# Changes to a nanobody against an MmcQ/YjbR family protein

The target is an MmcQ/YjbR family DNA-binding protein from Microbacteriaceae: MSVDQDNDVLVTSDGLRARGRLFAFMDGNDLVVALPEARARDLIQRAVGYEFEATGHPGRAWVRIRDRQLWSELAREAHEYVGEPPVGGDS

The starting nanobody (VHH) is: DVQLQASGGGSVQAGGSLRLSCVASQNIVNIKYMGWYRQVPGSQRERVALIYALITLYAGSVEGRFTISRDNAKNSIYLQMNNLKPEDSAVYYCRALDGNDYWGQGTQVTVSS

The two are predicted to dock like this:
Amino acid sequence: MSVDQDNDVLVTSDGLRARGRLFAFMDGNDLVVALPEARARDLIQRAVGYEFEATGHPGRAWVRIRDRQLWSELAREAHEYVGEPPVGGDS
Amino acid sequence: DVQLQASGGGSVQAGGSLRLSCVASQNIVNIKYMGWYRQVPGSQRERVALIYALITLYAGSVEGRFTISRDNAKNSIYLQMNNLKPEDSAVYYCRALDGNDYWGQGTQVTVSS
């Protein structure tokens, strides 16, 4: 019987993980979150977020967020993004 | 070595409110992660709410009804639980992580319909 830990938030020394994937961490006084590329680009275009280069996590767009009022909402978005299972229509 | 003492549980009818408290034996100002978890017998312990730095995150089943907060001056975190439902019945545990993983002993919440 497998344990479904994949959707839970795990706290590690590097930040917050779900499904073994880092989705949020602090870099200095800023939050960095993993988001879908289109969402990340939109936030950067609106000057809400800033590009962040993160090694070790290819295929994900990382966005630096300085506005603390947005941190919880964007961390929740990032958690949902990395915690979603693959679409079941393609086996 | 951090000791966590959870309290504030009890019995309440559906729609009611409870406030859980978790007091730490040491200063918590430098602890990045604190949270509340719950467990029903026979199930895994599940995350209800957490604070990571200034971020609060909630389980979907409690979003909009529960609020986690932190008072560093009192070395405490709290869980305000509103509009309680029978499915919220569980033992609630507080947790702190600062390189070492610390858990409180738990406090029982029972919500009757």

The site includes the target's N-terminal segment through Val11, the strand residues Leu16, Phe23 to Met26 and Leu31, and a helical face running from Arg68 to His79. Numbering is sequential along each chain and follows no antibody scheme. All structures and outcomes here are computed, with effects on binding inferred from modelled complexes rather than measured.

Each variant is made from, and compared with, the parent sequence, meaning the best design so far.

## CDR2 and the target's strands and helical face

Variant 1 is Y52R+L54M+I55L, all in CDR2. The starting nanobody cannot be placed reliably on the target, so the original residues have no assignable contacts. The variant underperforms in silico. Its placement is also uncertain, leaving no structural explanation.

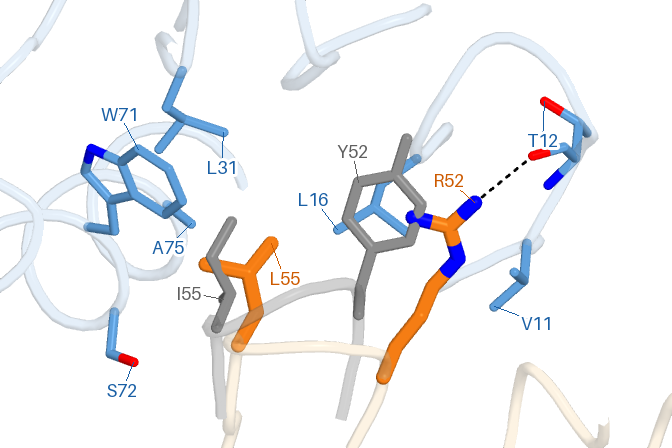
I55L and Y52R near target Val11, Leu16, Leu31 and Trp71, with old side chains in gray, new ones in orange and target residues in blue. Here and below, any dashes link polar atoms that lie close in one sampled model; the text counts only contacts that most of the models share.

Variant 2, I55V, shortens binder Ile55, whose partners are undefined, by one carbon. Predicted affinity increases, and this becomes the parent sequence. The complex now has a well-defined arrangement, with Val55 against target Leu31, Trp71 and Ala75. A compact hydrophobic side chain may fit best where strand and helix meet.

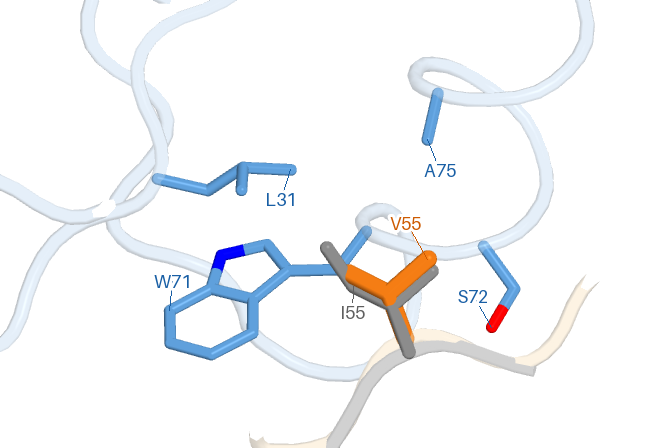
I55V with target Leu31, Trp71, Ser72 and Ala75.

Variant 3, Y52V, replaces a ring that rests on target Leu16, Phe25 and Met26. The result is a predicted loss. The model no longer settles on a binding mode, perhaps because valine is too short to cover this hydrophobic patch.

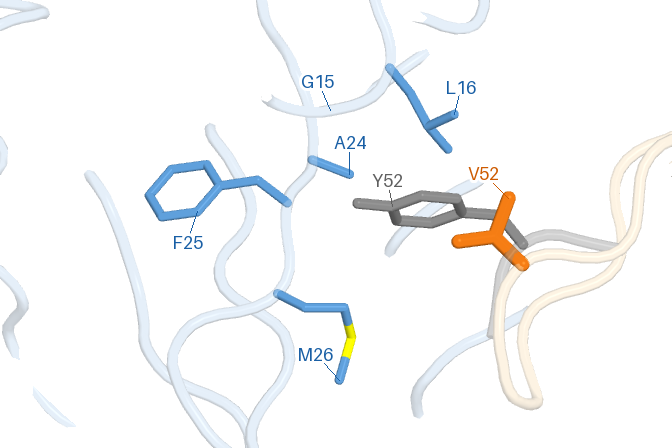
Y52V beside target Leu16, Phe25 and Met26.

Variant 4 is Y33N+V55Y+L57Y. In the parent sequence, CDR1 Tyr33 touches target Val11, Val55 meets target Leu31, Trp71 and Ala75, and Leu57 lies against target Phe23, Ala75 and Arg76. The combination is predicted to be severely damaging. No reliable placement remains. The new rings could crowd the helical face, but their effects cannot be separated from that of Y33N.

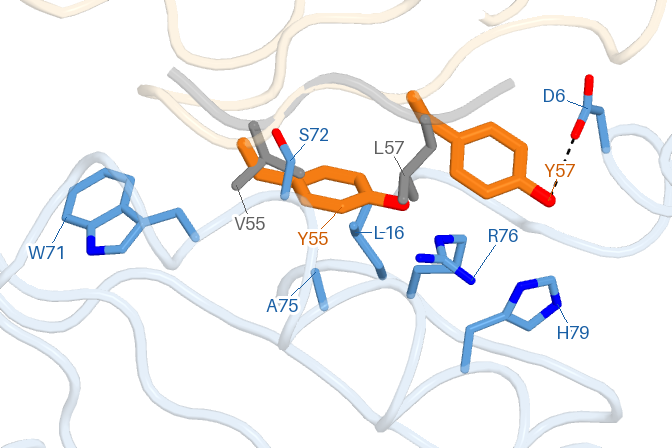
L57Y and V55Y near target Trp71, Ala75, Arg76 and His79.

Variant 5, L57N, puts an amide where leucine contacts target Phe23, Ala75 and Arg76. Predicted affinity decreases. The binding mode is again unresolved. Since asparagine is polar and somewhat smaller, the position probably needs leucine's nonpolar surface.

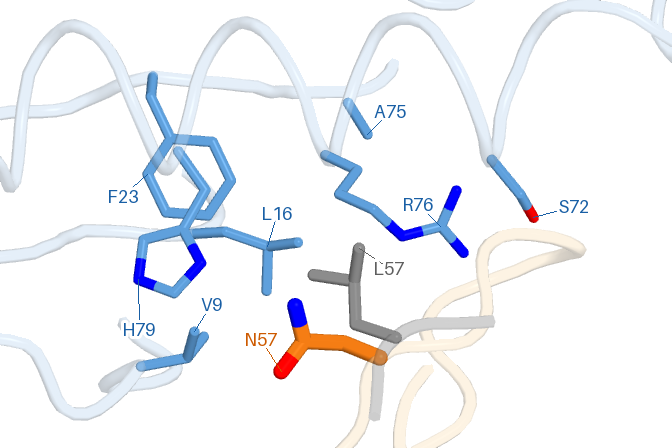
L57N with target Phe23, Ala75 and Arg76.

Variant 6, Y52F, removes the hydroxyl from the ring lying on target Leu16, Phe25 and Met26. The change is predicted to be tolerated, with no clear gain, and is not kept. Phenylalanine has the same partners, suggesting that the hydroxyl contributes little.

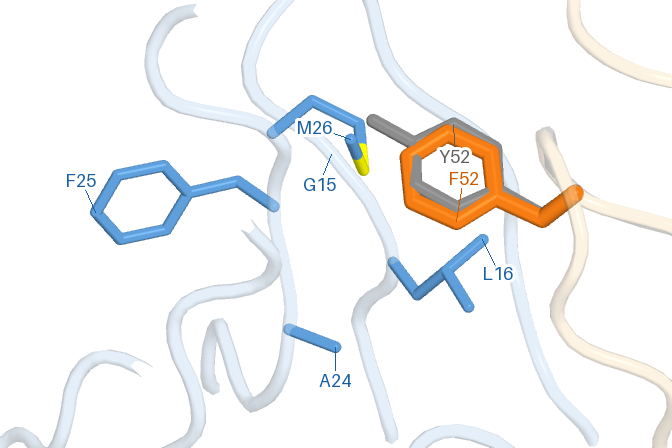
Y52F against target Leu16, Phe25 and Met26.

Variant 7, Y52W, sets a larger ring system in place of that same tyrosine on the strand patch. It strongly outperforms in silico and becomes the parent sequence. Trp52 retains target Leu16, Phe25 and Met26 and also reaches target Ala24 and Leu31. The broad indole probably buries more of this hydrophobic surface.

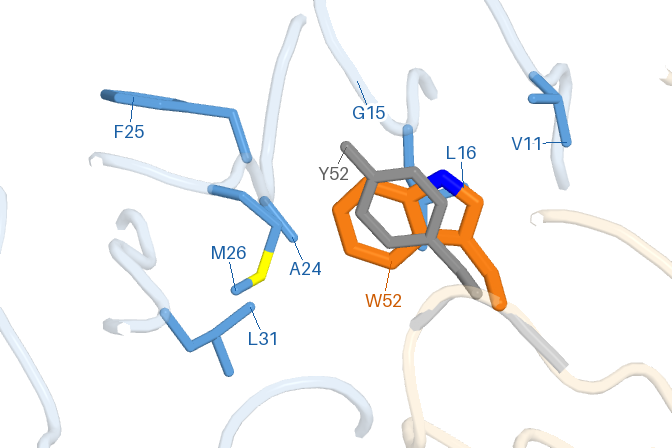
Y52W among target Leu16, Ala24, Phe25, Met26 and Leu31.

## CDR2 around target Val9, Ser72 and Phe23

Variant 8 is L50I+L54Q+L57N. Binder Leu50 touches target Val9, Leu54 leans on target Arg68 and Trp71, and Leu57 meets target Phe23, Ala75 and Arg76. A large predicted loss follows. Ile50 and Gln54 keep their partners, and Gln54 adds a hydrogen bond to target Arg68, but Asn57 only grazes target Val9 and His79. Lost packing at position 57 is a likely contributor, given the result for L57N alone.

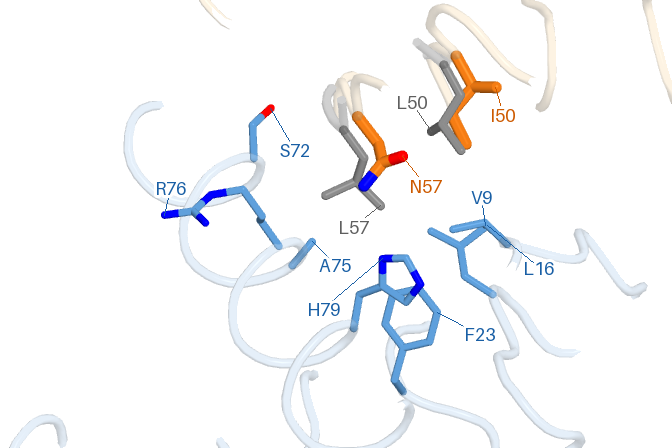
L57N and L50I near target Val9, Phe23, Ala75, Arg76 and His79.

Variant 9 is L50F+L54F+T56V. The leucines contact target Val9 and the Arg68/Trp71 pair, respectively, while binder Thr56 hydrogen-bonds to target Ser72 through both backbone and side chain. The set is predicted to destabilize the complex. Phe50 additionally reaches target Leu16, Phe54 keeps the same neighbors, and Val56 retains only the backbone bond. Binder Leu57 loses target Phe23, which may matter, although no single change can be blamed.

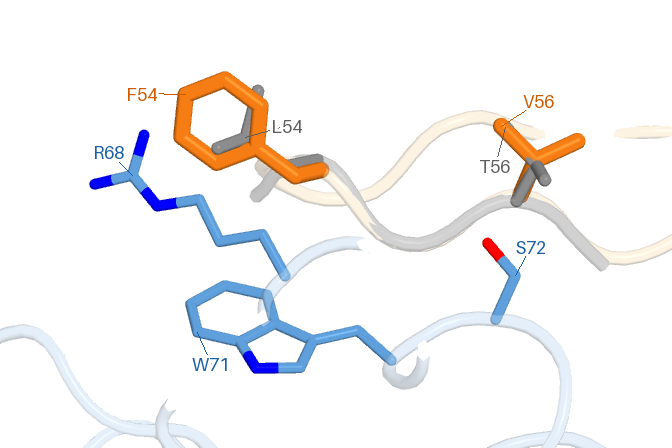
L54F and T56V with target Arg68, Trp71 and Ser72.

Variant 10, L57F, exchanges the leucine on target Phe23, Ala75 and Arg76 for an aromatic residue. Predicted affinity decreases sharply. Phe57 keeps those partners and adds target Val9 and His79. Elsewhere, binder Arg47 trades its salt bridge with target Asp8 for a hydrogen bond to the target Val9 backbone, the binder Leu54 backbone bonds to target Ser72, and binder Leu97 leaves target Val11. The contacts do not readily explain so large a loss, though the ring may force an awkward fit.

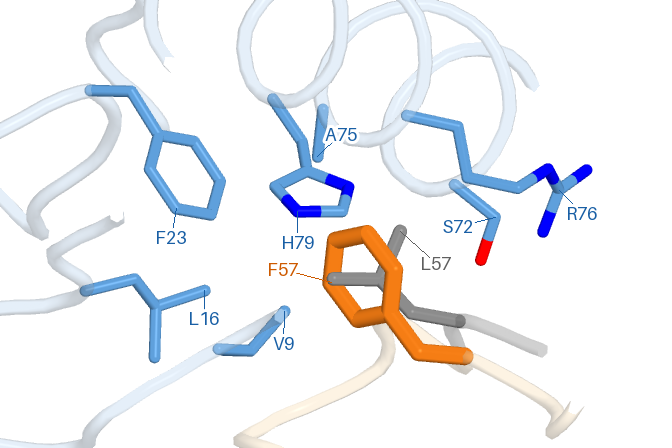
L57F among target Val9, Phe23, Ala75, Arg76 and His79.

Variant 11, T56I, removes the hydroxyl that bonds to target Ser72. Predicted affinity is essentially unchanged, and the parent sequence stays. The backbone hydrogen bond persists, so the side-chain bond appears dispensable.

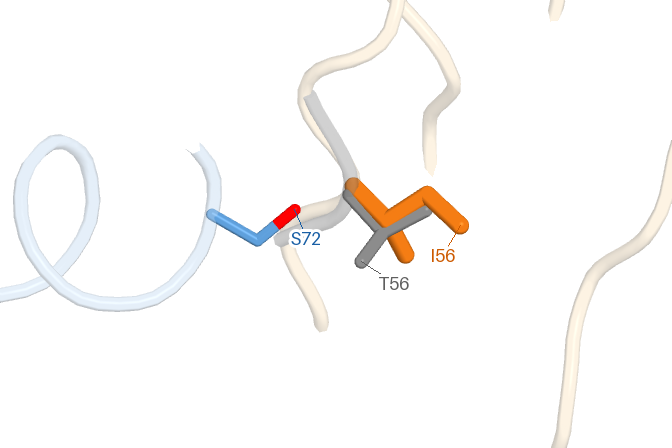
T56I beside target Ser72.

Variant 12 is L50F alone, at the leucine touching target Val9. It underperforms in silico. Phe50 still meets that valine, and binder Arg47 gains a hydrogen bond to the valine's backbone, but binder Leu57 loses target Phe23 and Ala75. Extra bulk at position 50 seems to disturb the neighboring packing, echoing variant 9.

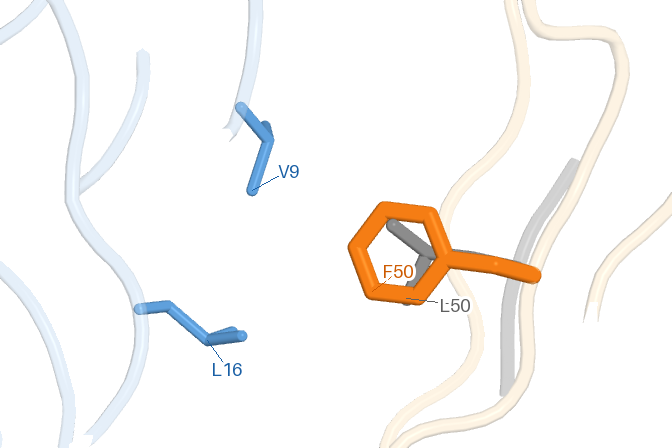
L50F with target Val9 and Leu16.

Variant 13, L50I, replaces the same leucine on target Val9 with its isomer. The change is predicted to be neutral and is not carried forward. Ile50 makes only faint contact with the valine, suggesting that close packing here is not essential.

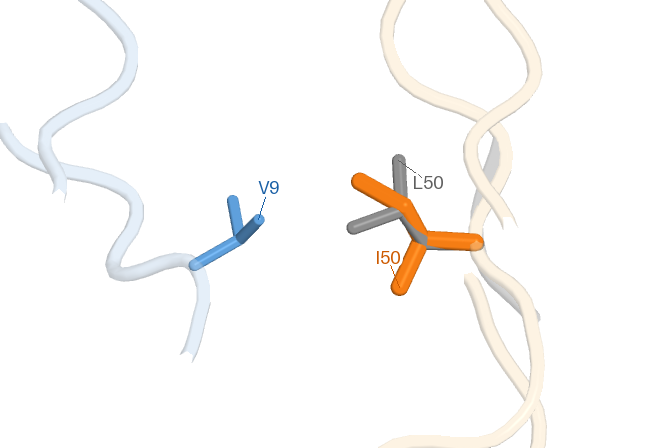
L50I next to target Val9.

## CDR1, CDR3 and the target's N-terminal segment

Variant 14 is V29A+Y33A+L97Q. Binder Val29 has no consistent target contact, while Tyr33 in CDR1 and Leu97 in CDR3 both rest on target Val11. The combination is predicted to be advantageous and becomes the parent sequence.

Ala33 and Gln97 still touch target Val11, and Gln97 hydrogen-bonds to the backbone of target Val9 and Val11. Binder Lys32 now reaches target Val11, and framework Tyr37 contacts target Val3 and hydrogen-bonds to target Asp8, which loses its salt bridge to binder Arg47. A glutamine amide can both donate and accept hydrogen bonds, which suits exposed backbone, and alanine may allow a closer approach. Neither explanation is tested separately.

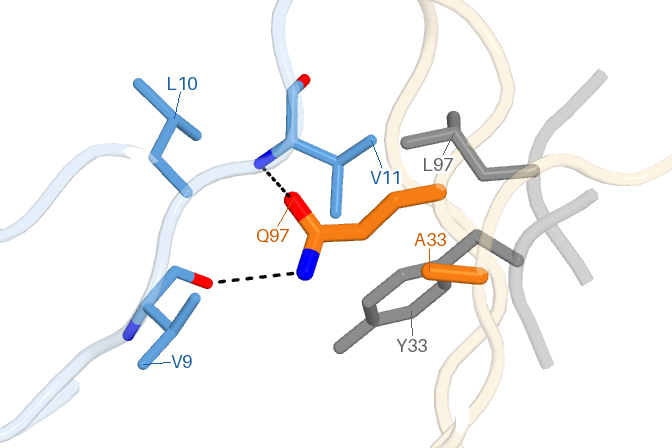
L97Q and Y33A along target Val9, Leu10 and Val11.

## CDR2 positions 52, 57 and 54

Variant 15, W52L, replaces the indole that now covers target Val11, Leu16, Phe25, Met26 and Leu31. It is predicted to destabilize the complex greatly. Leu52 merely brushes target Val11 and Leu16, and binder Val55 loses target Leu31. As with valine earlier, hydrophobicity without a broad ring appears insufficient.

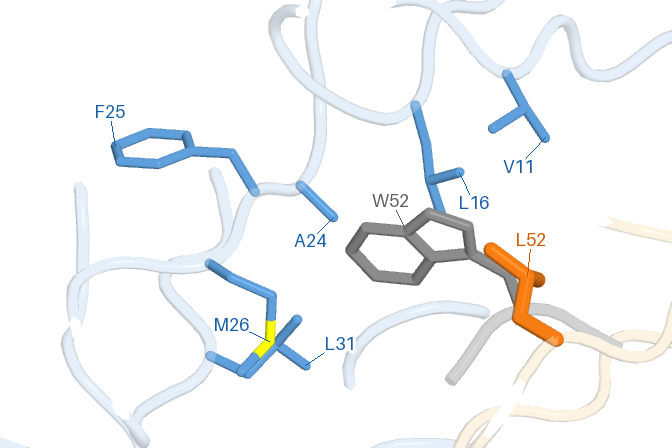
W52L with target Val11, Leu16, Phe25, Met26 and Leu31.

Variant 16, W52Y, restores the starting residue in place of tryptophan on that same patch. Predicted affinity decreases. Tyr52 contacts only target Val11 and Leu16. Binder Ala53 picks up target Met26, Leu50 reaches target Val11 and the Arg47 salt bridge returns, but binder Tyr37 and Gln44 lose their hydrogen bonds to target Asp8 and Ser2. These adjustments apparently cannot replace the indole's coverage.

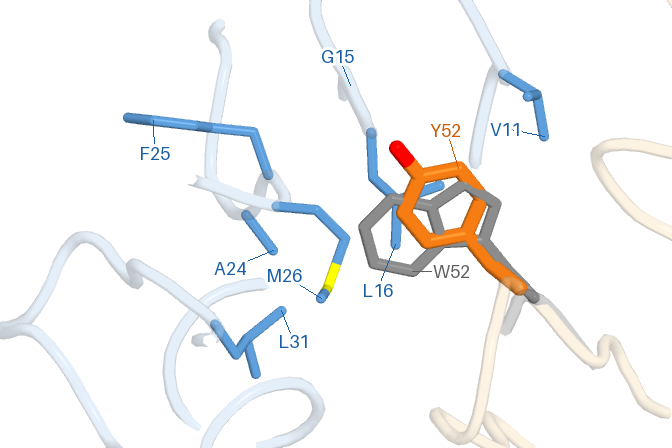
W52Y near target Val11, Leu16, Phe25, Met26 and Leu31.

Variant 17, L57S, introduces a small polar residue where leucine meets target Phe23, Ala75 and Arg76. The predicted loss is large. Ser57 only skims target Val9, and the nanobody shifts on the target. Binder Leu50 gains target Val11 as Lys32 loses it, and binder Tyr37 gives up its packing with target Val3 and its bond to target Asp8. Leu57 probably helps set the orientation of the whole binder.

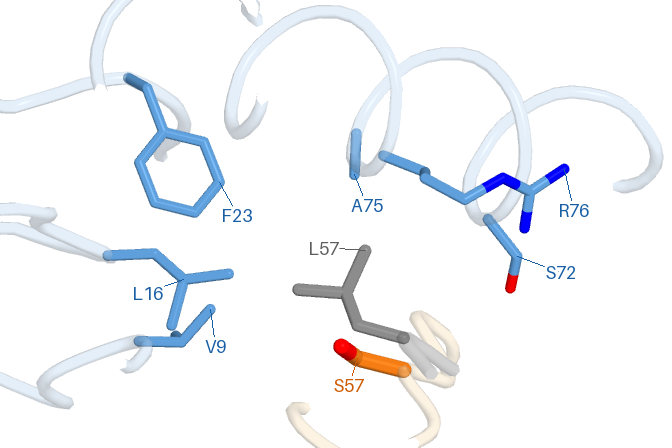
L57S with target Val9, Phe23, Ala75 and Arg76.

Variant 18, L54Y, changes the leucine lying against target Arg68 and Trp71. It performs about the same in silico, so the parent sequence is retained. Tyr54 has the same partners, suggesting room for a ring but no benefit from one.

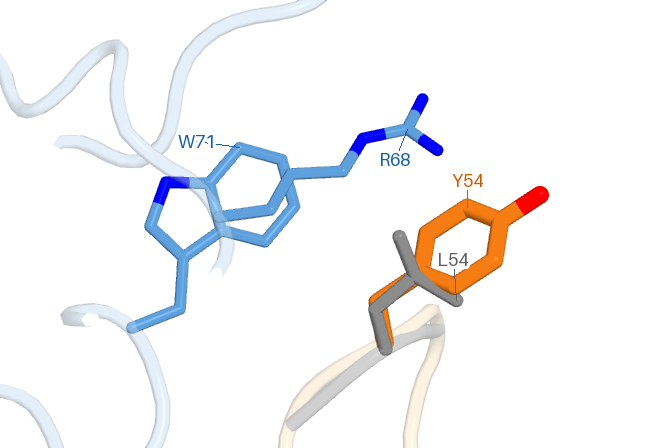
L54Y beside target Arg68 and Trp71.

## The whole interface

The best design overall carries V29A+Y33A+Y52W+I55V+L97Q. It far outperforms the starting nanobody in silico, and its interface is modelled with confidence.

Its sequence is: DVQLQASGGGSVQAGGSLRLSCVASQNIANIKAMGWYRQVPGSQRERVALIWALVTLYAGSVEGRFTISRDNAKNSIYLQMNNLKPEDSAVYYCRAQDGNDYWGQGTQVTVSS

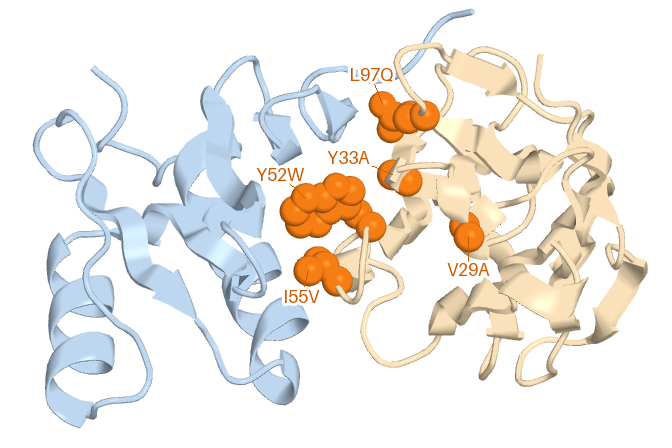
The final complex, with the target in pale blue, the binder in pale orange and side chains that differ from the start as orange spheres.

The predictions favor a hydrophobic CDR2 with closely matched side-chain sizes. At binder position 52, tryptophan best covers the target patch around Leu16, Phe25, Met26 and Leu31, ahead of smaller rings and aliphatic residues. At 55, valine is favored over isoleucine against target Leu31 and Trp71. At 57, leucine suits target Phe23, Ala75 and Arg76 better than any replacement tried.

Around this core, the predictions favor binder Ala29, Ala33 and Gln97 as a group, with the glutamine bonding to target backbone. The target's N-terminal segment also meets framework Tyr37, Gln44, Arg45, Arg47 and Trp103, and binder Arg95 forms a salt bridge with target Asp8, though none of these binder positions is varied. Isoleucine at 50 or 56 and tyrosine at 54 are each predicted to be tolerated.

The predictions argue against shrinking position 52, placing a polar or aromatic residue at 57, and putting phenylalanine at 50. Added contacts alone are a poor guide on this surface, where a bulkier side chain can touch more of the target and still lower predicted affinity.